The target is elongation factor 1-beta from a Thermoplasmata archaeon: MGEVVALIRVMPKDILDEAGMEKLKSRIEGRIKEPARLERMEVKDIAFGIKAINVTVVVPDAAGGADLVAESLSKIDEVESAEVVDVGRL

The starting binder is a nanobody: EVQLVESGGGLVQTGGSLRLSCTASGSNLIDYPIGWYRQVPGTQYELVAGIYRSGSLRYEDSVKGRFTISRDNAKNTLYLQMNSLKPEDTGMYYCAGLLLSTATVSWGQGTQVTVSS

The two are predicted to dock like this:
């Protein structure tokens, strides 16, 4: 019975202030639906004051579920990219 | 592959001026945040000046009023005009671009700026 933990890096299109980052976190939470579940979000500095959000999700290991979550997050207006950067089994 | 090549560094007296150039290839520099970092001996890398995709500018406090960042989009080239140079400005200056799609920073090889008293 397999679940996969995936780390998805969400990059904004440009610099966001604290309020913009909180709004982005809220938009990310709203996009993660069963069978996926959100485990953690962590803000990471990248460069030029631009920050990424590292999103940890758990999905069933069937059917490329992590990629589907990443694709959904990439559709958020202020998001430039959402990339699965690590995957591990539970 | 994004490549960034700096030029224009050198030795200059206090109060002098230099203009750094950074030419991009393999990308259009208007498509990502791009700017200048420096490493003064014995310190960490610090952002000197940057241009965001929106066109907004950012300067480190110690260079405001002395340095001007600009770009020539037709030449795919970023500039840093450095005026009123001080010995504290001595360091290795790097052109850097943040590729938002991959969250990676492309770095140039650096150009040395040395300001003598």
């Amino acid at each position: 019975m397999g679940e996969v933990v995936a780390l998805i890096r969400v990059m904004p299109k440009d610099i966001l202030d604290e309020a913009g980052m909180e709004k982005l976190k809220s938009r990310i939470e709203g996009r993660i639906k069963e069978p996926a579940r959100l485990e953690r979000m962590e803000v990471k500095d990248i460069a030029f004051g631009i920050k990424a959000i590292n999103v940890t999700v758990v999905v069933p290991d069937a059917a490329g579920g992590a990629d589907l979550v990443a694709e959904s997050l990439s559709k958020i207006d202020e998001v430039e990219s959402a990339e699965v950067v690590d995957v591990g089994r539970l | 592959e994004v490549q960034l090549v700096e030029s224009g560094g050198g030795l200059v007296q206090t109060g002098g001026s230099l203009r750094l150039s950074c030419t991009a290839s393999g990308s259009n520099l208007i498509d990502y945040p791009i700017g200048w970092y420096r490493q003064v001996p014995g310190t960490q890398y610090e952002l000197v000046a940057g241009i965001y995709r929106s066109g907004s500018l950012r300067y480190e406090d110690s260079v405001k009023g002395r340095f001007t960042i600009s770009r020539d989009n037709a030449k795919n080239t970023l500039y840093l005009q450095m005026n009123s140079l001080k010995p504290e400005d001595t360091g290795m200056y790097y052109c850097a671009g943040l590729l938002l799609s991959t969250a990676t920073v492309s770095w140039g090889q650096g150009t040395q700026v040395t300001v003598s008293s």

Residues are numbered sequentially along each chain, without an antibody numbering scheme. All structures and binding effects here are computed, not measured.

The site spans target strand residues R9, M11, P12, I46, A47, I50, E80, S81 and E83, and loop residues K13, D14, I15 and F48. Binder residues P33, Y37, L47, Y52 and L98 gather around target F48. The binder's CDR3 backbone hydrogen bonds to target R9 and S81, and its R53 forms a salt bridge with target E80.

Each variant mutates the template, meaning the best binder so far, and is compared with it.

## Variant 1: position 103

Problem: Tighter or looser binding after A103->W?

Solution: Much looser, by prediction. In CDR3, A103 rests against target R9 and M11. With tryptophan, no reliable complex emerges, probably because the large ring cannot fit there.

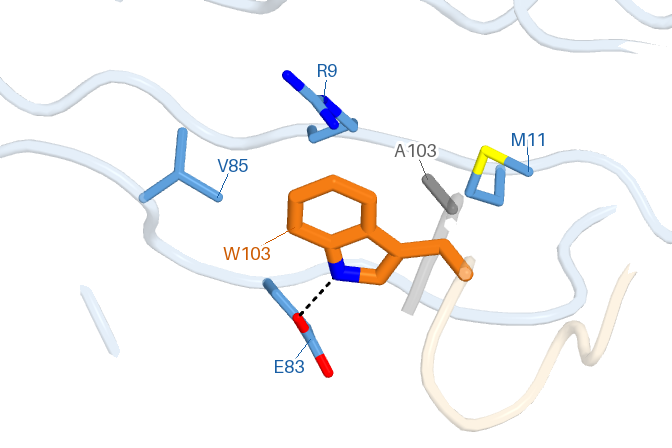
A103->W near target R9 and M11, with the old side chain gray, the new one orange and target residues blue. Each close-up shows one of several predicted models, with close polar atoms joined by dashes; a bond that most other predictions lack is treated as absent in the text.

## Variant 2: CDR2 and CDR3

Problem: Does S54->I + L100->V + A103->V improve binding?

Solution: No, predicted binding is far worse. S54 only grazes target D14, but L100 lies against target I50 and E80. The variant has no dependable placement. Shortening 100 or crowding 103 could each be responsible.

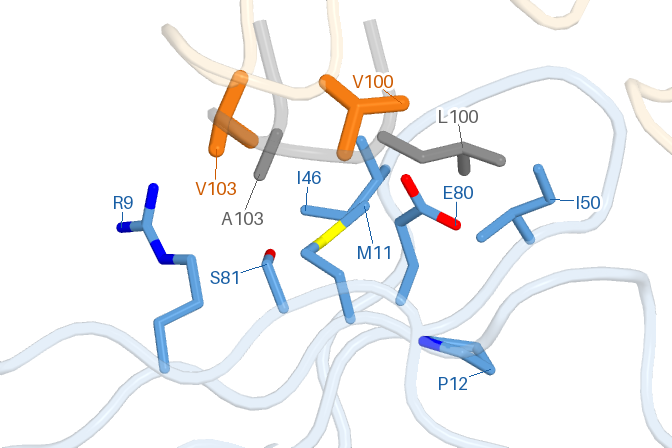
L100->V and A103->V near target R9, M11, I50 and E80.

## Variant 3: all three CDRs

Problem: A basic question: what does I34->M + R53->Q + L98->F do to affinity?

Solution: It sharply reduces predicted affinity. I34 hardly meets the target, whereas R53 pairs with target E80 and L98 nestles among target M11, I46, F48 and I50. Glutamine lacks the charge for a salt bridge and phenylalanine adds bulk, but no trustworthy structure results to show what matters.

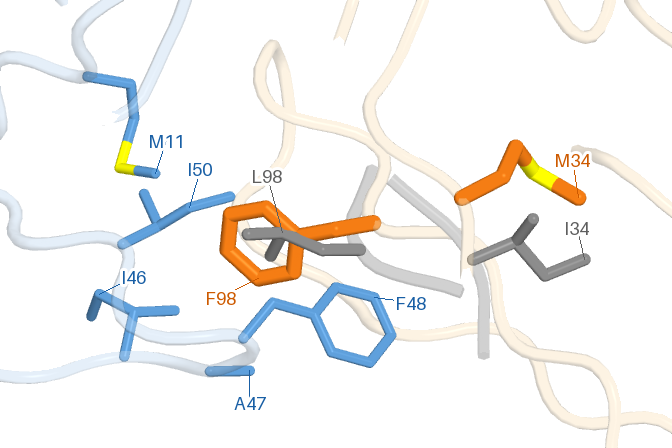
L98->F and I34->M near target M11, I46, F48 and I50.

## Variant 4: position 98

Problem: Is it true that L98->F alone would leave binding unaffected?

Solution: No, binding is predicted to drop steeply. This mutation is enough to leave the binding mode uncertain. The hydrophobic hollow around leucine apparently cannot take a broad, rigid ring.

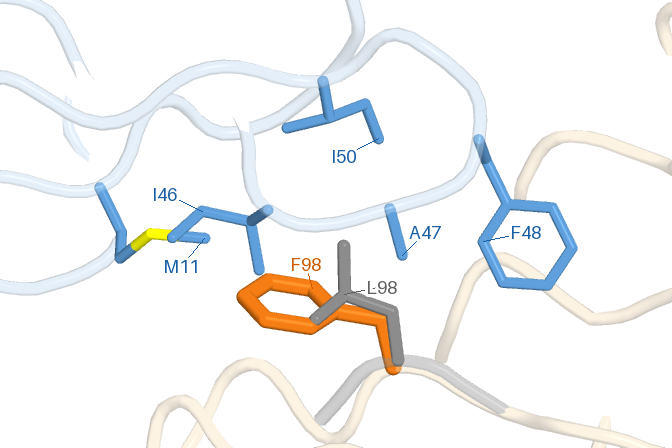
L98->F laid onto the template's pose, near target M11, I46, F48 and I50.

## Variant 5: positions 53 and 98

Problem: True or false: R53->T + L98->V changes binding very little.

Solution: False; modelled binding deteriorates badly. T53 hydrogen bonds to target D14, giving up arginine's salt bridge to E80 and bond to the K13 backbone. V98 touches target A47 and F48 but misses M11, I46 and I50. Binder Y52 and S54 gain contacts with D14, which seem poor compensation.

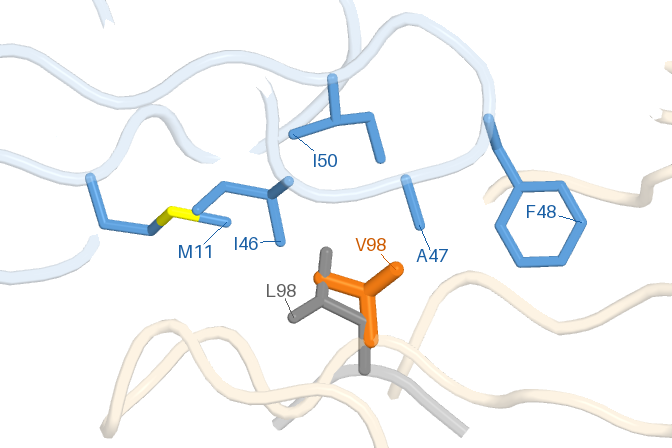
L98->V near target M11, I46, A47, F48 and I50.

## Variant 6: positions 34 and 101

Problem: Tighter or looser after I34->V + S101->K?

Solution: Tighter, by prediction, and this becomes the template. K101 keeps the backbone hydrogen bond to target S81 and now lies against target E80, where a positive charge plausibly helps. V34, like isoleucine, only brushes target F48, and binder S54 gains a backbone bond to target D14. Neither mutation is tested alone, so the credit is shared.

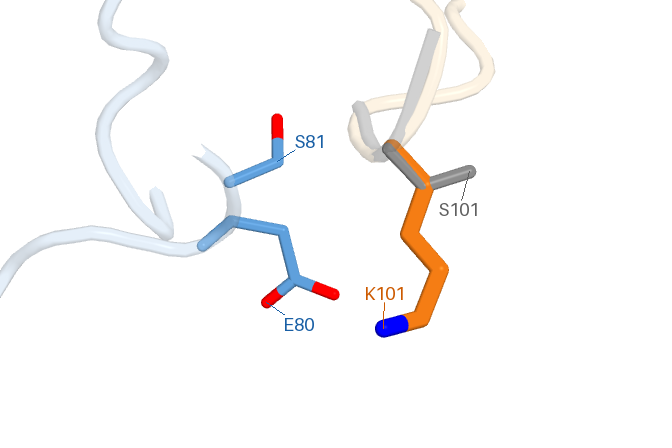
S101->K beside target E80 and S81.

## Variant 7: position 33

Problem: Does P33->S improve binding?

Solution: No, it makes predicted binding much worse. In CDR1, proline presses against target F48 and I50, while small, polar serine only skims them. CDR2 also loses hydrogen bonds to target K13 and D14. This spot seems to need a nonpolar surface.

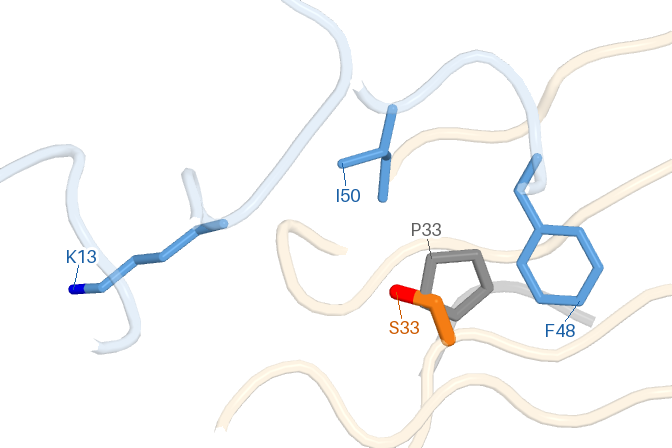
P33->S near target K13, F48 and I50.

## Variant 8: CDR1 and CDR2

Problem: What does G35->R + Y52->V + R58->Y do to affinity?

Solution: It greatly reduces predicted affinity. Y52 and R58 both hydrogen bond to the target's F48 backbone, and Y52 also covers I15, F48 and I50. V52 meets only target D14, and Y58 finds no lasting partner. R35 makes its own bond to F48, but binder L47 loses that residue, suggesting the pocket around it is disturbed.

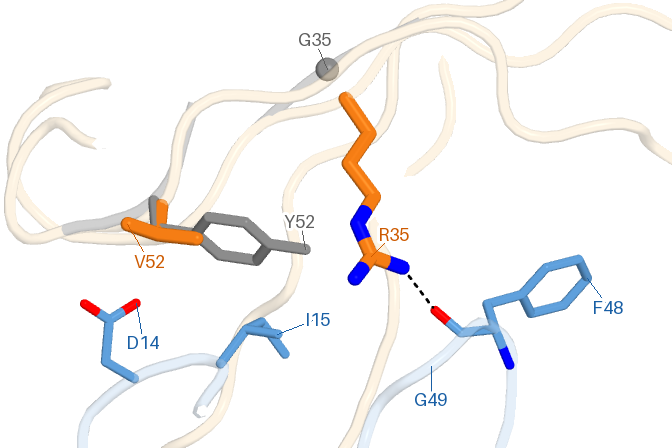
Y52->V and G35->R near target D14, I15 and F48, with the old binder laid onto the new pose.

## Variant 9: positions 52, 98 and 100

Problem: Is it true that Y52->F + L98->I + L100->P would leave binding unaffected?

Solution: No, binding is expected to fall sharply, and no convincing complex forms. Phenylalanine lacks tyrosine's hydrogen-bonding hydroxyl, isoleucine reshapes the side chain beside target F48, and proline constrains a backbone that bonds to target S81. Any of these could contribute.

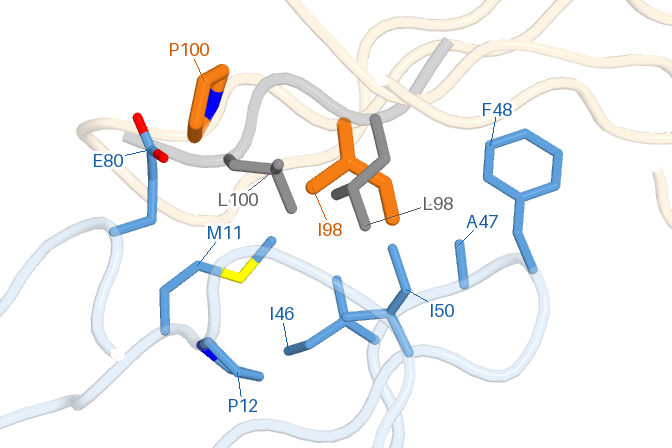
L98->I and L100->P near target M11, F48, I50 and E80.

## Variant 10: positions 52, 98 and 102

Problem: True or false: Y52->L + L98->K + T102->I changes binding very little.

Solution: False; predicted binding deteriorates severely, with no reliable docking. Lysine brings a charge into the target's hydrophobic hollow, and leucine cannot reproduce Y52's ring or hydroxyl. T102 bonds to target R9 through its backbone, so that mutation is a less obvious suspect.

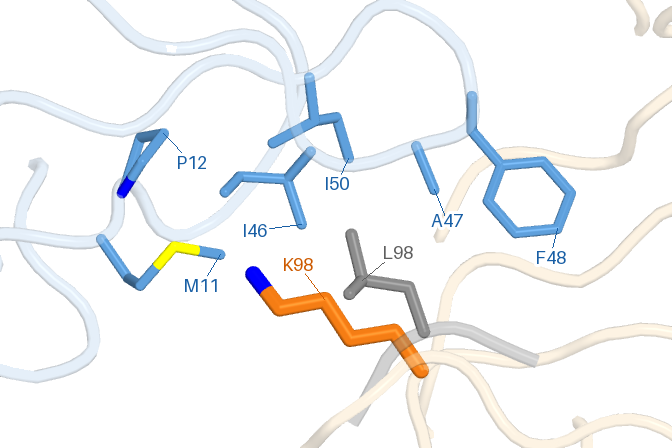
L98->K laid onto the template's pose, near target M11, I46, F48 and I50.

## Variant 11: position 105

Problem: Tighter or looser after V105->I?

Solution: Neither, really, in the prediction. The longer CDR3 side chain turns a glancing touch on target A47 into proper packing, while binder L98 loses target M11. The two may cancel, and the template keeps valine.

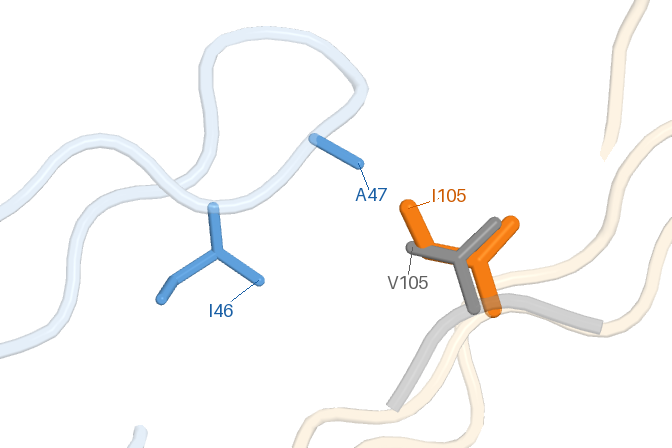
V105->I beside target I46 and A47.

## Variant 12: position 34

Problem: Does V34->Y improve binding?

Solution: No, predicted binding is worse. Tyrosine makes no more of target F48 than valine does. Binder R53 gains a backbone bond to target D14 and L98 loses target M11, so the effect may be indirect; the contacts do not settle it.

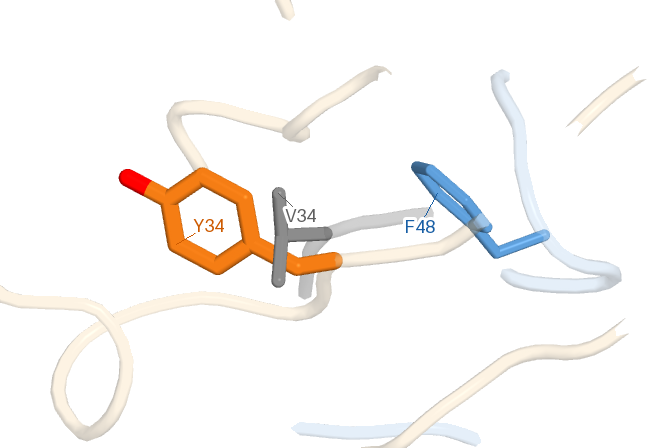
V34->Y near target F48.

## Variant 13: position 52

Problem: What does Y52->I do to affinity?

Solution: It reduces predicted affinity a great deal. Isoleucine touches target D14 and I15 but loses the packing on F48 and I50 and the hydrogen bond to F48. Binder R53 also lets go of target K13. Hydrophobicity alone seems no substitute for tyrosine's reach and hydroxyl.

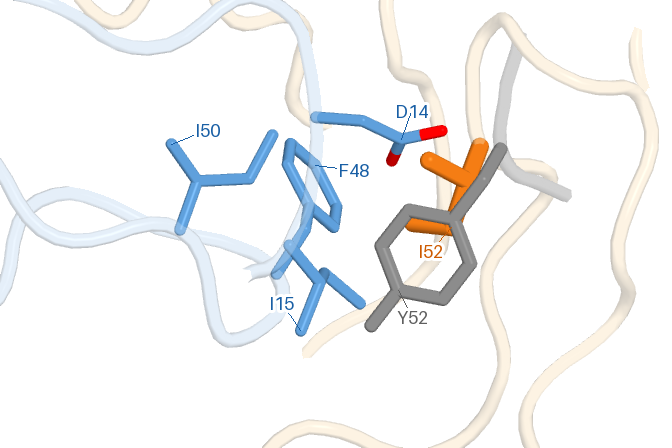
Y52->I near target D14, I15, F48 and I50.

## Variant 14: positions 54, 58 and 98

Problem: Is it true that S54->I + R58->S + L98->I would leave binding unaffected?

Solution: No, modelled binding drops a long way. I54 keeps the backbone bond to target D14, but S58 loses arginine's bond to target F48. I98 trades target M11 and I46 for A47, and binder P33 slips off F48. Poorer packing is a plausible cause, though nothing isolates it.

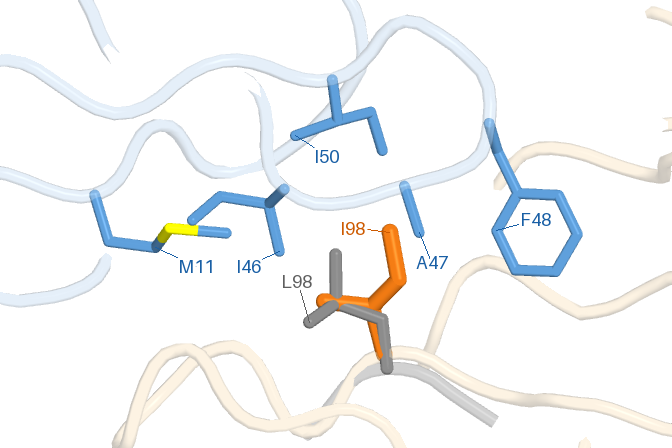
L98->I among target M11, I46, A47, F48 and I50.

## Variant 15: position 33

Problem: True or false: P33->V changes binding very little.

Solution: False; predicted binding improves, giving a new template. Valine holds target F48, though not I50. Binder A96 now meets F48 too, and R58 meets target I15, while some contacts with target M11, K13 and D14 disappear. The balance is hard to read, but valine keeps a nonpolar surface that serine could not offer.

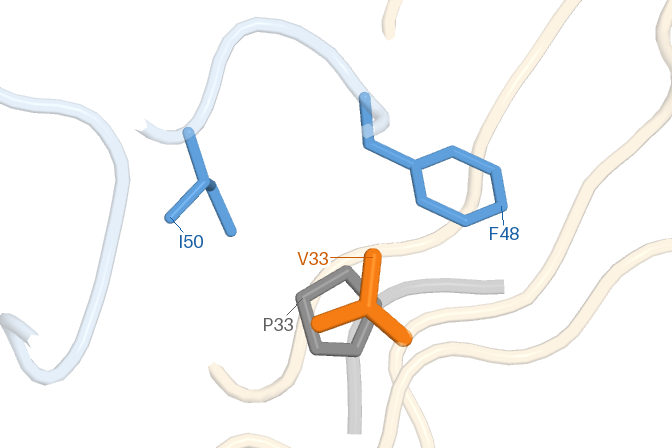
P33->V beside target F48 and I50.

## Variant 16: positions 52, 54 and 102

Problem: Tighter or looser after Y52->M + S54->L + T102->V?

Solution: Looser, by prediction. M52 lies against target D14 and I15, abandoning F48 and I50, although binder V33 picks up I50. L54 loses serine's hydrogen bond to D14, while V102 preserves the backbone bond to target R9. The CDR2 losses are the likelier explanation.

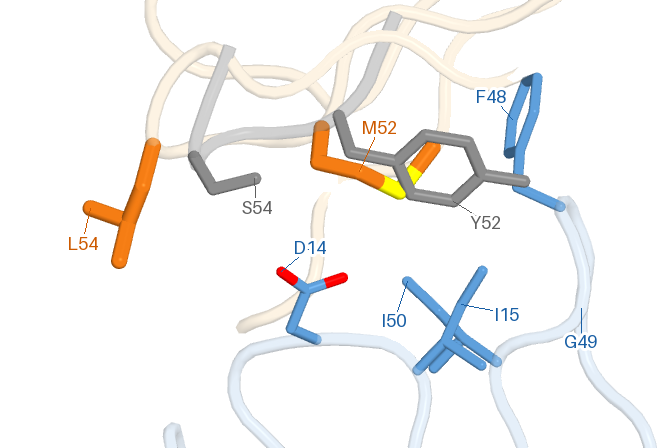
Y52->M and S54->L near target D14, I15, F48 and I50.

## Variant 17: position 35

Problem: Does G35->Y improve binding?

Solution: No, predicted binding is far worse, with no dependable arrangement of the two proteins. G35 sits just within reach of target F48. Having no side chain, it probably leaves room for that ring, which tyrosine would take away.

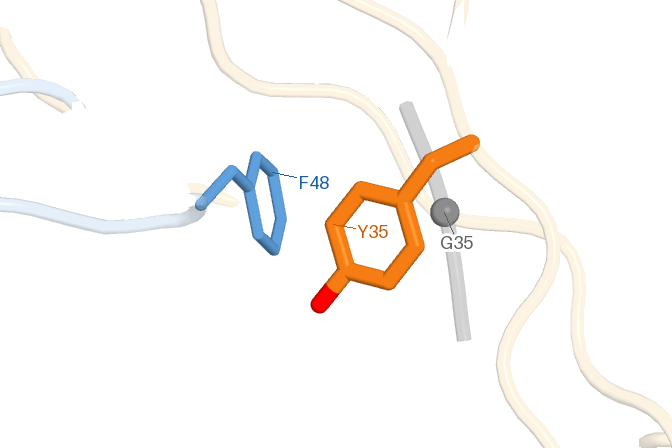
G35->Y near target F48.

## Variant 18: positions 29, 58 and 100

Problem: What does L29->I + R58->V + L100->I do to affinity?

Solution: It raises predicted affinity, and the variant becomes the template. Position 29 has no stable target contact either way, and V58 gives up arginine's packing on target I15. I100 keeps target I50 and E80 and exchanges K13 for M11. Binder R53 regains target K13, and A103 reaches target I46. A snugger CDR3 may explain the gain, but the mutations are untested separately.

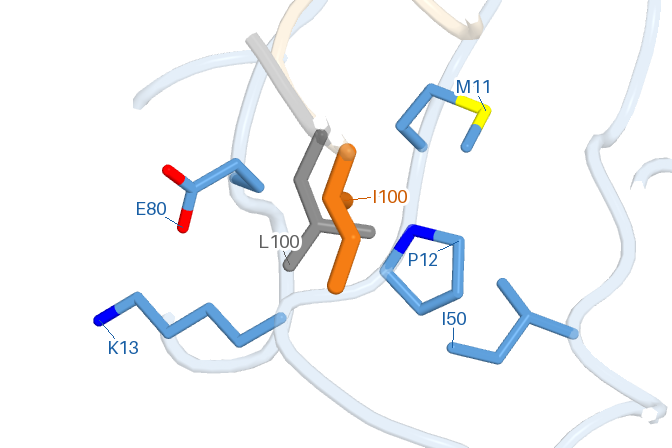
L100->I near target M11, K13, I50 and E80.

## What the target wants

Variant 18 is the best design overall, carrying L29->I + P33->V + I34->V + R58->V + L100->I + S101->K. Its interface is modelled confidently, and it is predicted to bind far better than the starting nanobody.

Final sequence: EVQLVESGGGLVQTGGSLRLSCTASGSNIIDYVVGWYRQVPGTQYELVAGIYRSGSLVYEDSVKGRFTISRDNAKNTLYLQMNSLKPEDTGMYYCAGLLIKTATVSWGQGTQVTVSS

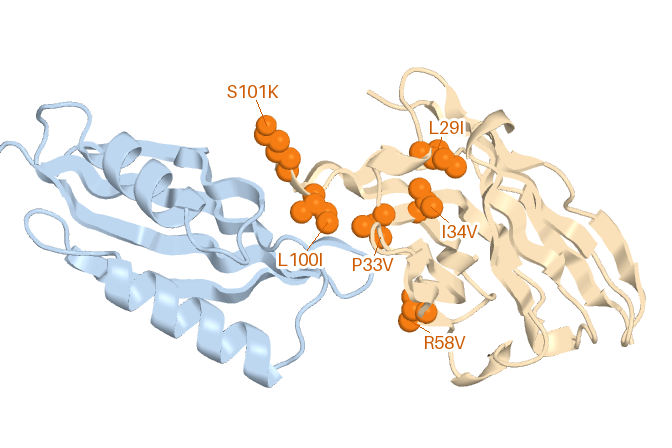
The whole final complex, with the target pale blue, the binder pale orange and side chains that differ from the start as orange spheres.

The predictions favor a close-fitting pocket for target F48, built from binder V33, Y37, L47, Y52 and L98, with glycine at 35 leaving space. Y37 and Y52 add hydrogen bonds to the F48 backbone. Every variant that replaces Y52 or L98 fares worse, although many carry other mutations too.

In CDR3, they favor a small residue at 103, an aliphatic one such as isoleucine at 100, and backbone hydrogen bonds from 101 and 102 to target S81 and R9. The best design also keeps R53 paired with target E80 and has lysine at 101. Arginine at 58 appears dispensable, and 105 accepts valine or isoleucine.

The predictions argue against large rings at binder positions 34, 35, 98 and 103, a small polar residue at 33, and aliphatic replacements for the tyrosine at 52.